Fitting a minibinder to an mRNA interferase

On the surface of an mRNA interferase from Sphingobacteriaceae lies a patch of strands and loops where nonpolar side chains sit among charged ones. A helical minibinder of 63 residues is modelled over this patch.

The target sequence: MIIKKYEIWIADLNPGLGTEPGKIRPVLIVQNDLLHQLNHISTIVCPISSQKRGISELRIAVKESVTNGLKKPSSIVIDQIKAVDLSRLKEKIGVLEEKYEKEIKKAISLILDI

The starting binder: MSAAERAYVELAPEYGVDPDNPAMRSLAEDWVRAKLRRRGSDSPEDIEEVSVEFWESIWNGPD

Computed backbone of the complex, before any changes:
């Protein structure tokens, strides 16, 4: 499986149990690509949501496009950054446009205090 | 081809998903099955509704 930073994938974030359906969301890959070359087990993602919430430094607004594969105006939810096993990534739907990258970096740095 | 499989194949391209991707097909099948069992019904109308709900929940689901 080949994945790259800033790709957008559909992921199974919480597998279902019995009659409880799983939580399936688009996610943004934010892990350094060097680690993808060395690590075959997991990556680091931020969930993407179309839920409309108040503006937040930790929610980066992204307009849907053919390039990024999103179907609705969405936000990258930086404060829910998490590691996921590669098996959770089901299909690549696009790549985040470069114009958002500075905001993403700033938000992640803020959360990690670096 | 079952009603659920037919709904999946028709809907996946609308969301930019390859209908032949086995990982996505399995994911949708498990999700729809769990939801239908929760409703206690798998009528053709319920299958169609839940199949649409699968695709919509990806983009509209709660945090």
């Amino acid at each position: 499986m080949i994945i790259k930073k800033y790709e957008i994938w559909i992921a199974d974030l919480n597998p279902g149990l019995g009659t409880e359906p799983g939580k399936i969301r688009p996610v943004l890959i934010v892990q350094n690509d060097l680690l993808h070359q060395l690590n075959h087990i997991s990556t680091i993602v931020c969930p993407i949501s179309s839920q409309k919430r108040g503006i937040s430094e930790l929610r980066i607004a992204v307009k849907e496009s053919v390039t990024n594969g999103l179907k609705k105006p969405s936000s990258i939810v930086i404060d829910q950054i998490k590691a996921v096993d590669l098996s959770r990534l089901k299909e690549k739907i696009g790549v985040l446009e470069e114009k958002y990258e500075k905001e993403i970096k700033k938000a992640i740095s803020l959360i990690l205090d670096i | 081809m079952s009603a659920a499989e037919r709904a999946y194949v028709e809907l996946a391209p609308e969301y930019g998903v390859d209908p032949d991707n086995p990982a996505m097909r399995s994911l949708a099948e498990d999700w729809v099955r769990a939801k239908l069992r929760r409703r206690g019904s798998d009528s053709p109308e319920d299958i169609e509704e839940v199949s649409v709900e699968f695709w919509e929940s990806i983009w509209n689901g709660p945090d």

The binder meets the target through its second and third helices, the loop after its first helix, and its C-terminal tail. Each mutant is compared with the parent, the best design so far, and its substitutions carry forward only if it becomes the new parent. Every structure and outcome here is a computer prediction, and none was measured in a lab.

What does Y15F+D18N+D63S do? In the parent, Y15 grazes target K71, the backbone of D18 hydrogen-bonds to target E91, and the terminal D63 bonds to target S49 while forming salt bridges with R53 and R59. The mutant ranks lower. It cannot be placed reliably on the target; losing the tail's charge may contribute, but the substitutions cannot be separated.

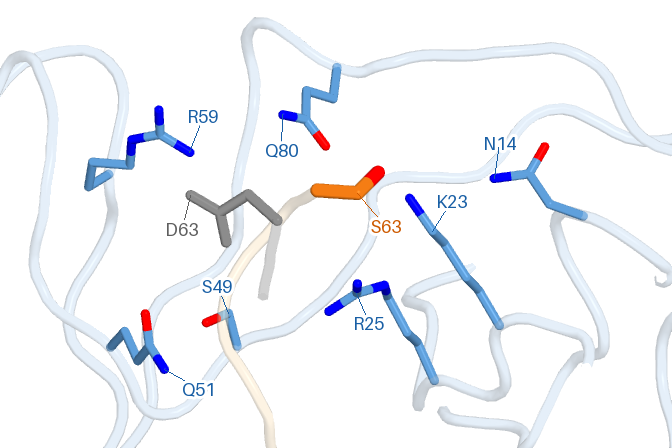
D63S near target S49, Q51 and R59, with the old side chain gray, the new one orange and target residues blue. Only one of the repeated predictions is pictured each time, with dashes for its possible hydrogen bonds; the text counts only contacts that most of the models share.

How about I58V+D63N? I58, in the third helix, rests against target I24, R25 and P26, while D63 pairs with the target arginines. The calculation strongly disfavors this mutant and gives no trustworthy binding position. Trimming a nonpolar side chain and neutralizing the tail's aspartate could both be costly.

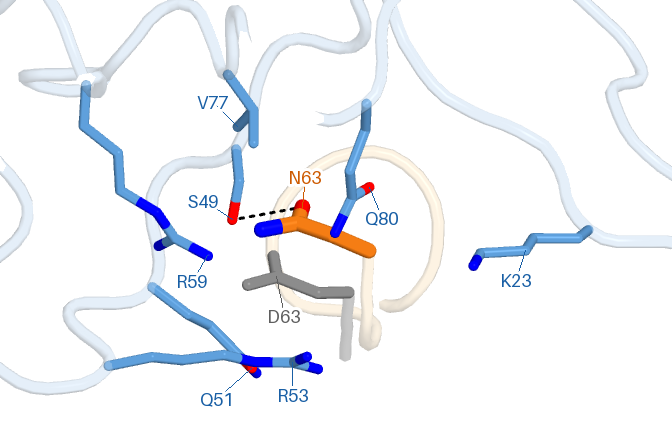
D63N near target S49, R53 and R59.

What happens with A34H, which enlarges a second-helix alanine touching target T19 and P21? It underperforms in silico. The histidine reaches target E20 and hydrogen-bonds to the backbone of G18, but binder W31 loses its packing against target G22. The ring may gain its contacts at a neighbor's expense.

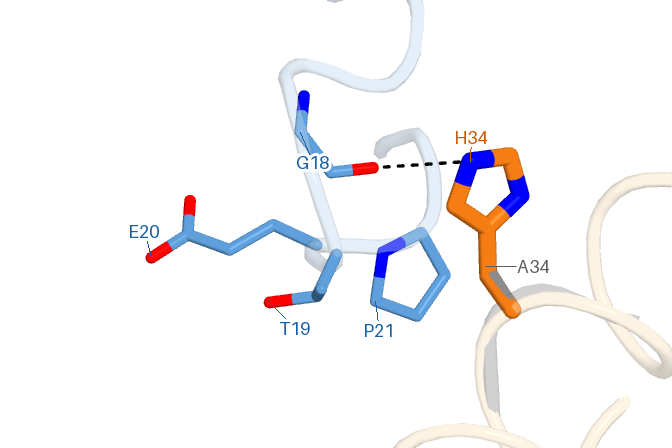
A34H beside target G18, T19, E20 and P21.

And A23R+A34R, which changes that same alanine along with one lying against target K90? This mutant ranks higher and becomes the parent. R23 hydrogen-bonds to the target backbone at S87 and L89, despite the like charge of K90 nearby. R34 stretches along the target loop from G16 to P21 and bonds to the G18 backbone, while binder D63 loses its bridge to target R53. Long, flexible hydrogen-bond donors plausibly suit exposed backbone, though neither arginine can take sole credit.

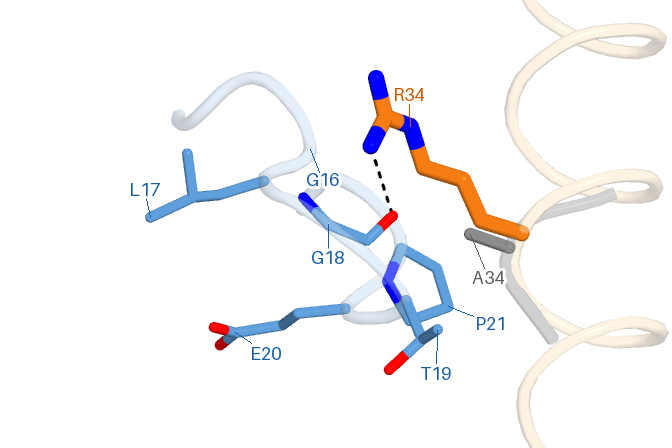
A34R beside the target loop from G16 to P21.

Does D18N matter alone, when this loop residue bonds to target E91 through its backbone? The calculation disfavors it. That bond survives, and binder W59 even gains contact with target L70 and I93, so the contacts do not explain the result.

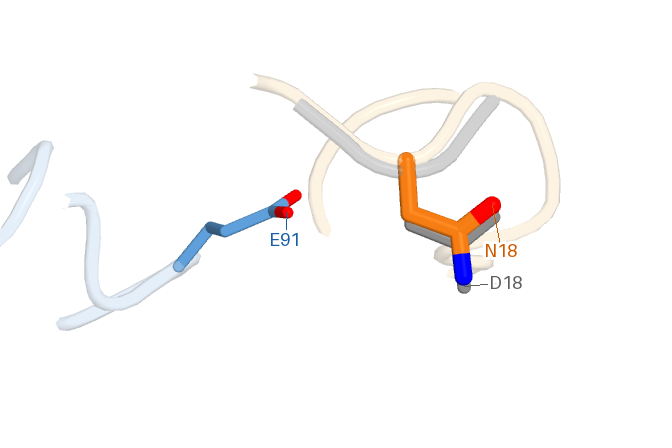
D18N beside target E91.

What about V17H, at the neighboring valine that leans on target E91? The mutant ranks far lower, with no dependable model of the complex. A polar ring may fit poorly in this parent's loop.

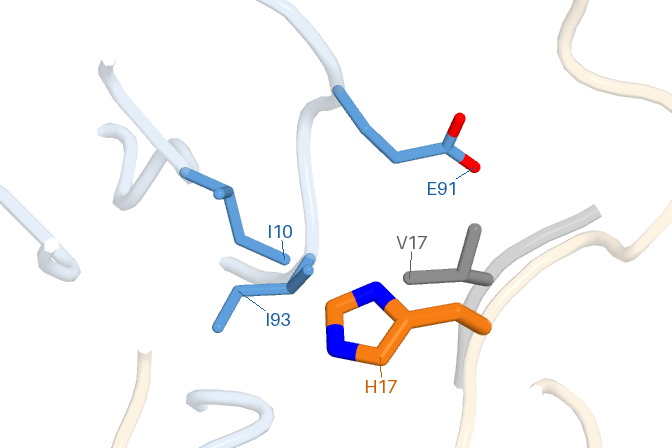
V17H laid onto the parent's pose, near target I10, E91 and I93.

How does K35L fare, replacing a second-helix lysine that lies against target P21? It underperforms badly in silico. The leucine only brushes target T19, and binder W31 loses its packing against G22, although binder D63 regains target R53. The helix seems to sit less well on the target loop in this setting.

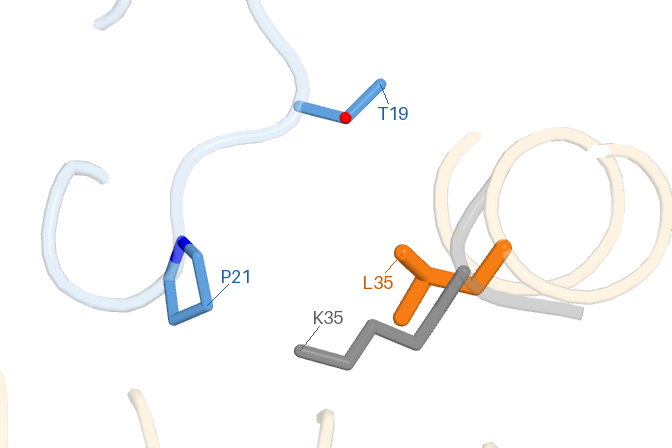
K35L near target T19 and P21.

What if it comes as part of A3P+V17F+K35L? A3 has no lasting target contact, V17 touches target E91, and K35 touches target P21. The calculation favors the combination, which becomes the parent. F17 reaches target I10 and I93 as well as E91, and L35 now rests on P21. Binder W59 gains target L70 and I93, and binder R37 bonds to the G18 backbone, while binder N21 and I58 shed some packing. Covering the isoleucines with an aromatic ring is an appealing explanation, but it is not isolated. Evidently K35L can be accommodated in other company.

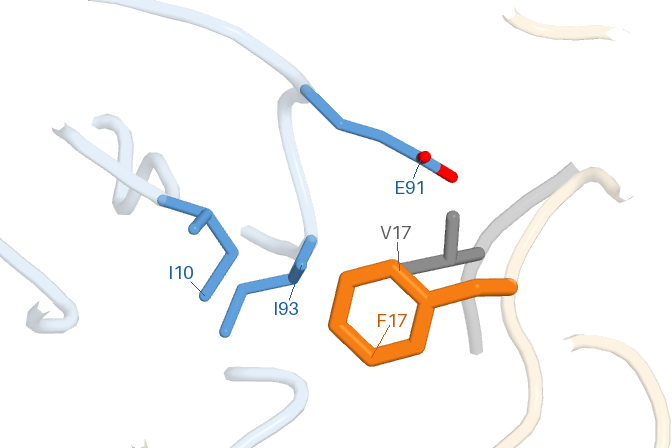
V17F near target I10, E91 and I93.

What follows from R37S, at an arginine that touches target T19 and bonds to the G18 backbone? The mutant ranks far lower, and its placement is uncertain. Serine is probably too short to span the gap between helix and target loop.

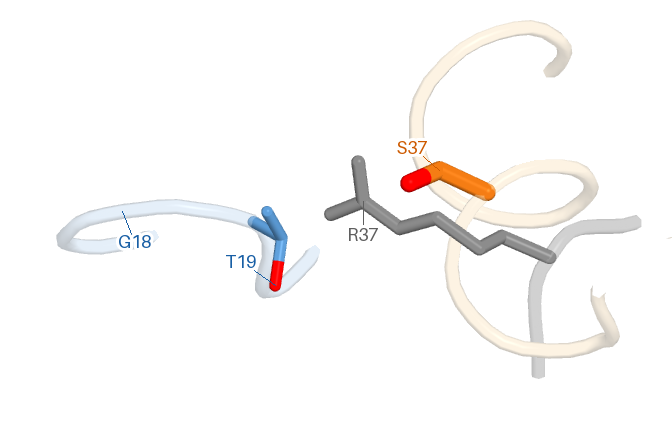
R37S near target G18 and T19.

Can A7M make a difference from a first-helix position with no consistent target contact? It underperforms in silico. The methionine also stays off the target, and binder D63 picks up contact with target Q51, leaving no clear interface explanation.

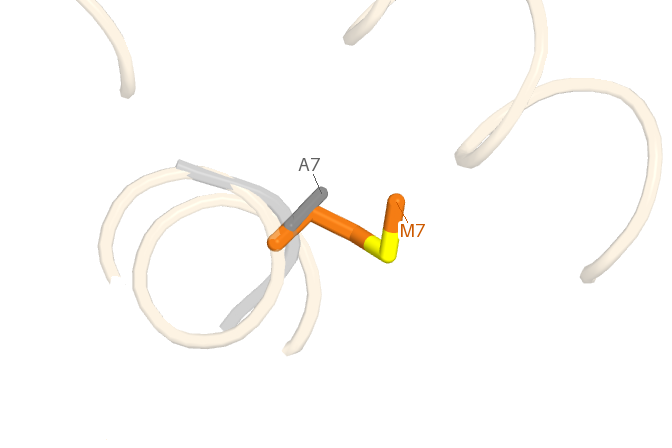
A7M, with no target residue close enough to draw.

Where does R23W+I58G land? R23 touches target K90 and bonds to the backbone nearby, and I58 sits on target I24. The pair is strongly disfavored by the calculation, which finds no reliable complex. Tryptophan cannot reproduce arginine's hydrogen bonding, and glycine removes packing and tends to loosen helices; either could be responsible.

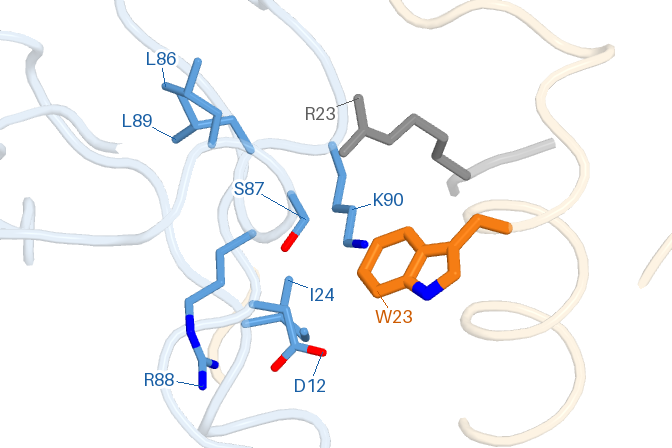
R23W near target S87, L89 and K90.

What comes of M24I+G61P+D63L? M24 nestles among target I10, K90 and E91, G61 skims target R25 and Q51, and D63 makes polar contacts with target K23, S49 and R59. The mutant ranks far below the parent and has no well-defined position. A beta-branched residue in the helix, a stiffer tail and a lost charge are all possible causes.

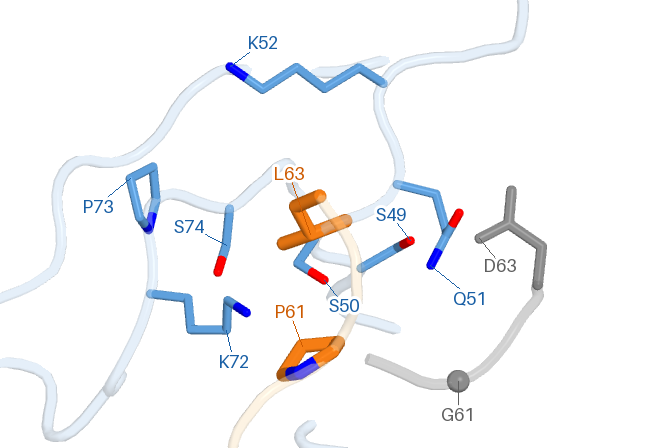
D63L and G61P laid onto the parent's pose, near target S49, S50, Q51 and K72.

How does L27F+N60D compare? L27 lies against target D12, I24 and K90, and N60 hydrogen-bonds to target Q51 and K72. In silico, it underperforms by a wide margin. F27 adds target G22 and D60 forms a salt bridge with K72, but binder W31 and I58 both lose target I24, even as binder M24 gains it. The larger ring may disrupt the packing around that isoleucine.

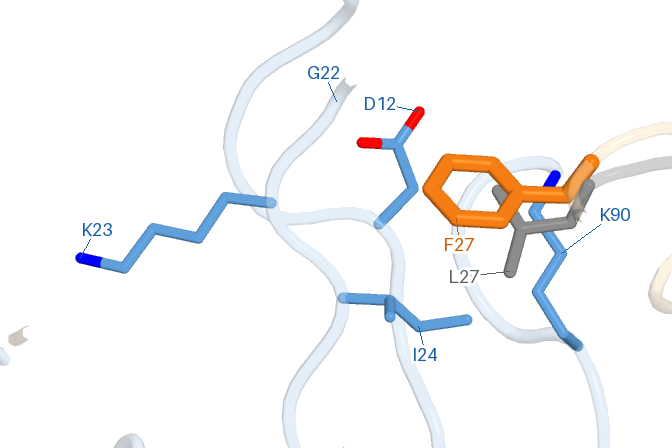
L27F among target D12, G22, I24 and K90.

What is the effect of V50A, at a third-helix valine with no persistent target contact? It outperforms the parent in silico and replaces it. The alanine makes no steady contact either, and binder R37 loses its bond to target G18. The contacts offer no reason for the gain; a shift in the binder's own packing is one possibility.

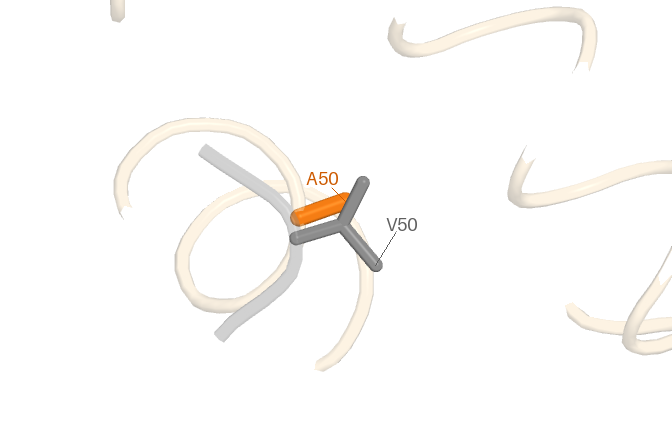
V50A, with no target residue close enough to draw.

And Y8N+N21R+R38D? Y8 grazes target E91, N21 bonds to E91 and the backbone of target K90, and R38 touches target T19 and bonds to its backbone. This mutant ranks far lower. R21 forms a salt bridge with E91, but N8 has no steady contact, D38 scarcely reaches T19, and binder F17 and D18 let go of E91, with F17 also leaving target I93. The new charge pair apparently cannot offset these losses.

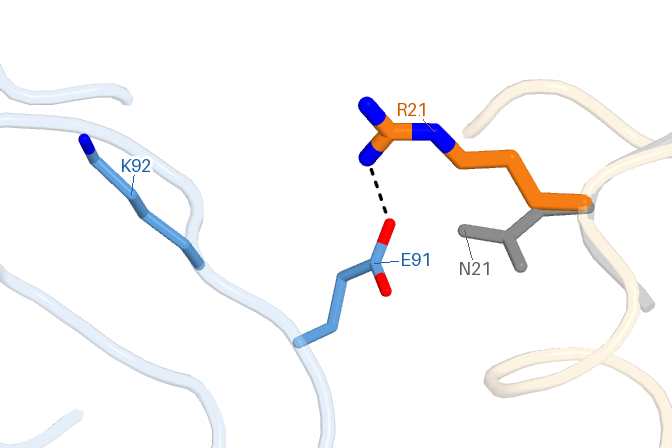
N21R near target E91 and K92, with the parent laid onto the mutant's pose.

What does R38M+S57R+G61E bring? R38 bonds to the target T19 backbone, S57 uses its own backbone to bond to target R25, and G61 lightly touches target R25 and Q51. The calculation heavily disfavors it. E61 gains a salt bridge with R25 and a backbone bond to Q51, yet R57 merely brushes target I24 and M38 shifts to target P21. Binder W31 and R34 also lose some packing. The forfeited hydrogen bonds may outweigh the additions.

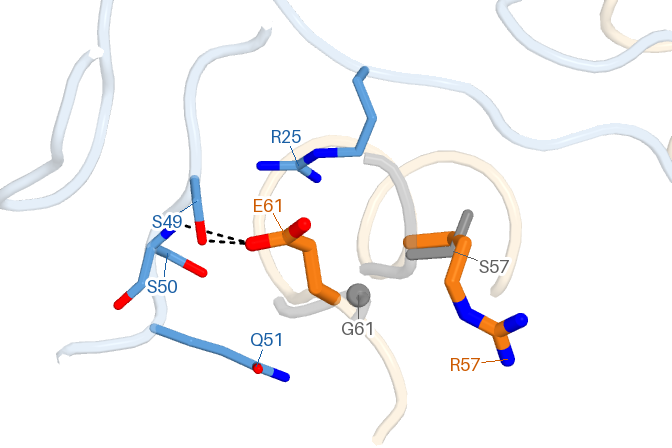
G61E and S57R near target R25, S49, S50 and Q51.

How does F17H do, replacing the ring that covers target I10, E91 and I93? It ranks higher and becomes the parent. H17 keeps I10 and E91 and hydrogen-bonds to E91, which binder N21 stops doing. Binder W59 gains target I10, though it and N60 lose packing against target K72. Histidine here ranked far lower in an earlier parent, so its mix of packing and hydrogen bonding seems to pay only with the intervening substitutions.

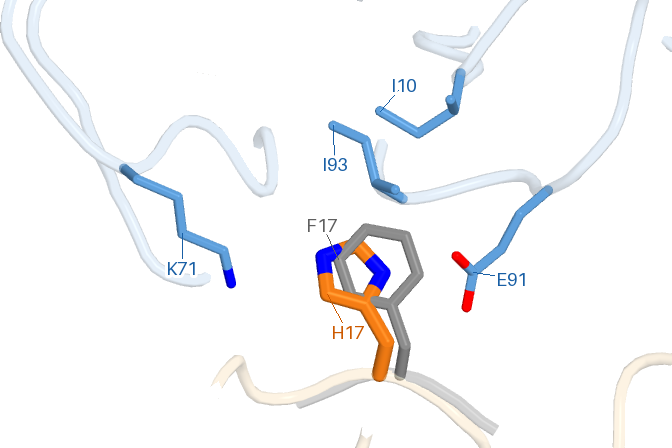
F17H near target I10, K71, E91 and I93.

What about I58L, which rearranges the side chain resting on target I10 and I24? It underperforms in silico. Leucine keeps both and adds target R25, but binder R34 and R38 lose contacts with target T19. The altered shape may nudge the binder away from that loop.

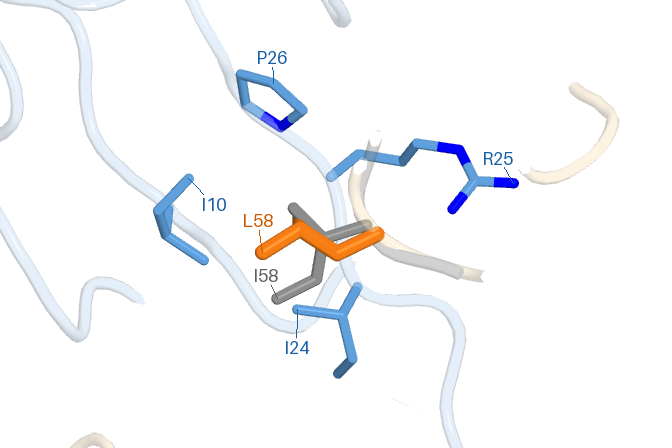
I58L near target I10, I24, R25 and P26.

The best design is therefore the F17H mutant, which carries A3P+V17H+A23R+A34R+K35L+V50A relative to the start. It ranks far higher than the starting binder, and its interface is predicted with confidence.

Its sequence: MSPAERAYVELAPEYGHDPDNPRMRSLAEDWVRRLLRRRGSDSPEDIEEASVEFWESIWNGPD

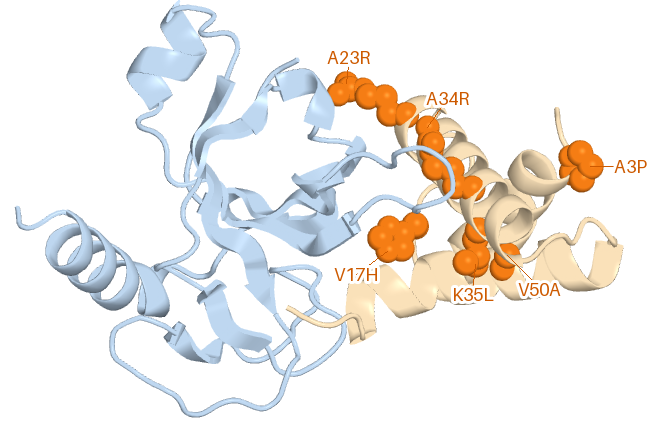
The final complex, with the target pale blue, the binder pale orange and side chains that differ from the start as orange spheres.

The predictions favor a closely fitted nonpolar center: binder M24, L27, W31, F54 and I58 over target I10 and I24, with binder W59 extending to target P26, L70 and I93. Around it, they favor long hydrogen-bond donors that reach the target's backbone, with binder R23 at L89 and binder R34 and R38 at G18 and T19, and arginine retained at 37. At binder position 17, a ring that touches target I10 and bonds to E91 does well in the final context. The tail is best left with N60 beside target K72, glycine at 61, and the acidic D63 facing target R53 and R59.

The same predictions argue against reshaping binder I58, neutralizing D18, shortening R37 or, judging from combined substitutions, removing the charge of D63. Mutants that add a salt bridge while giving up established packing or backbone hydrogen bonds rank far lower. At positions 17 and 35, a side chain is best judged in the sequence that will actually carry it.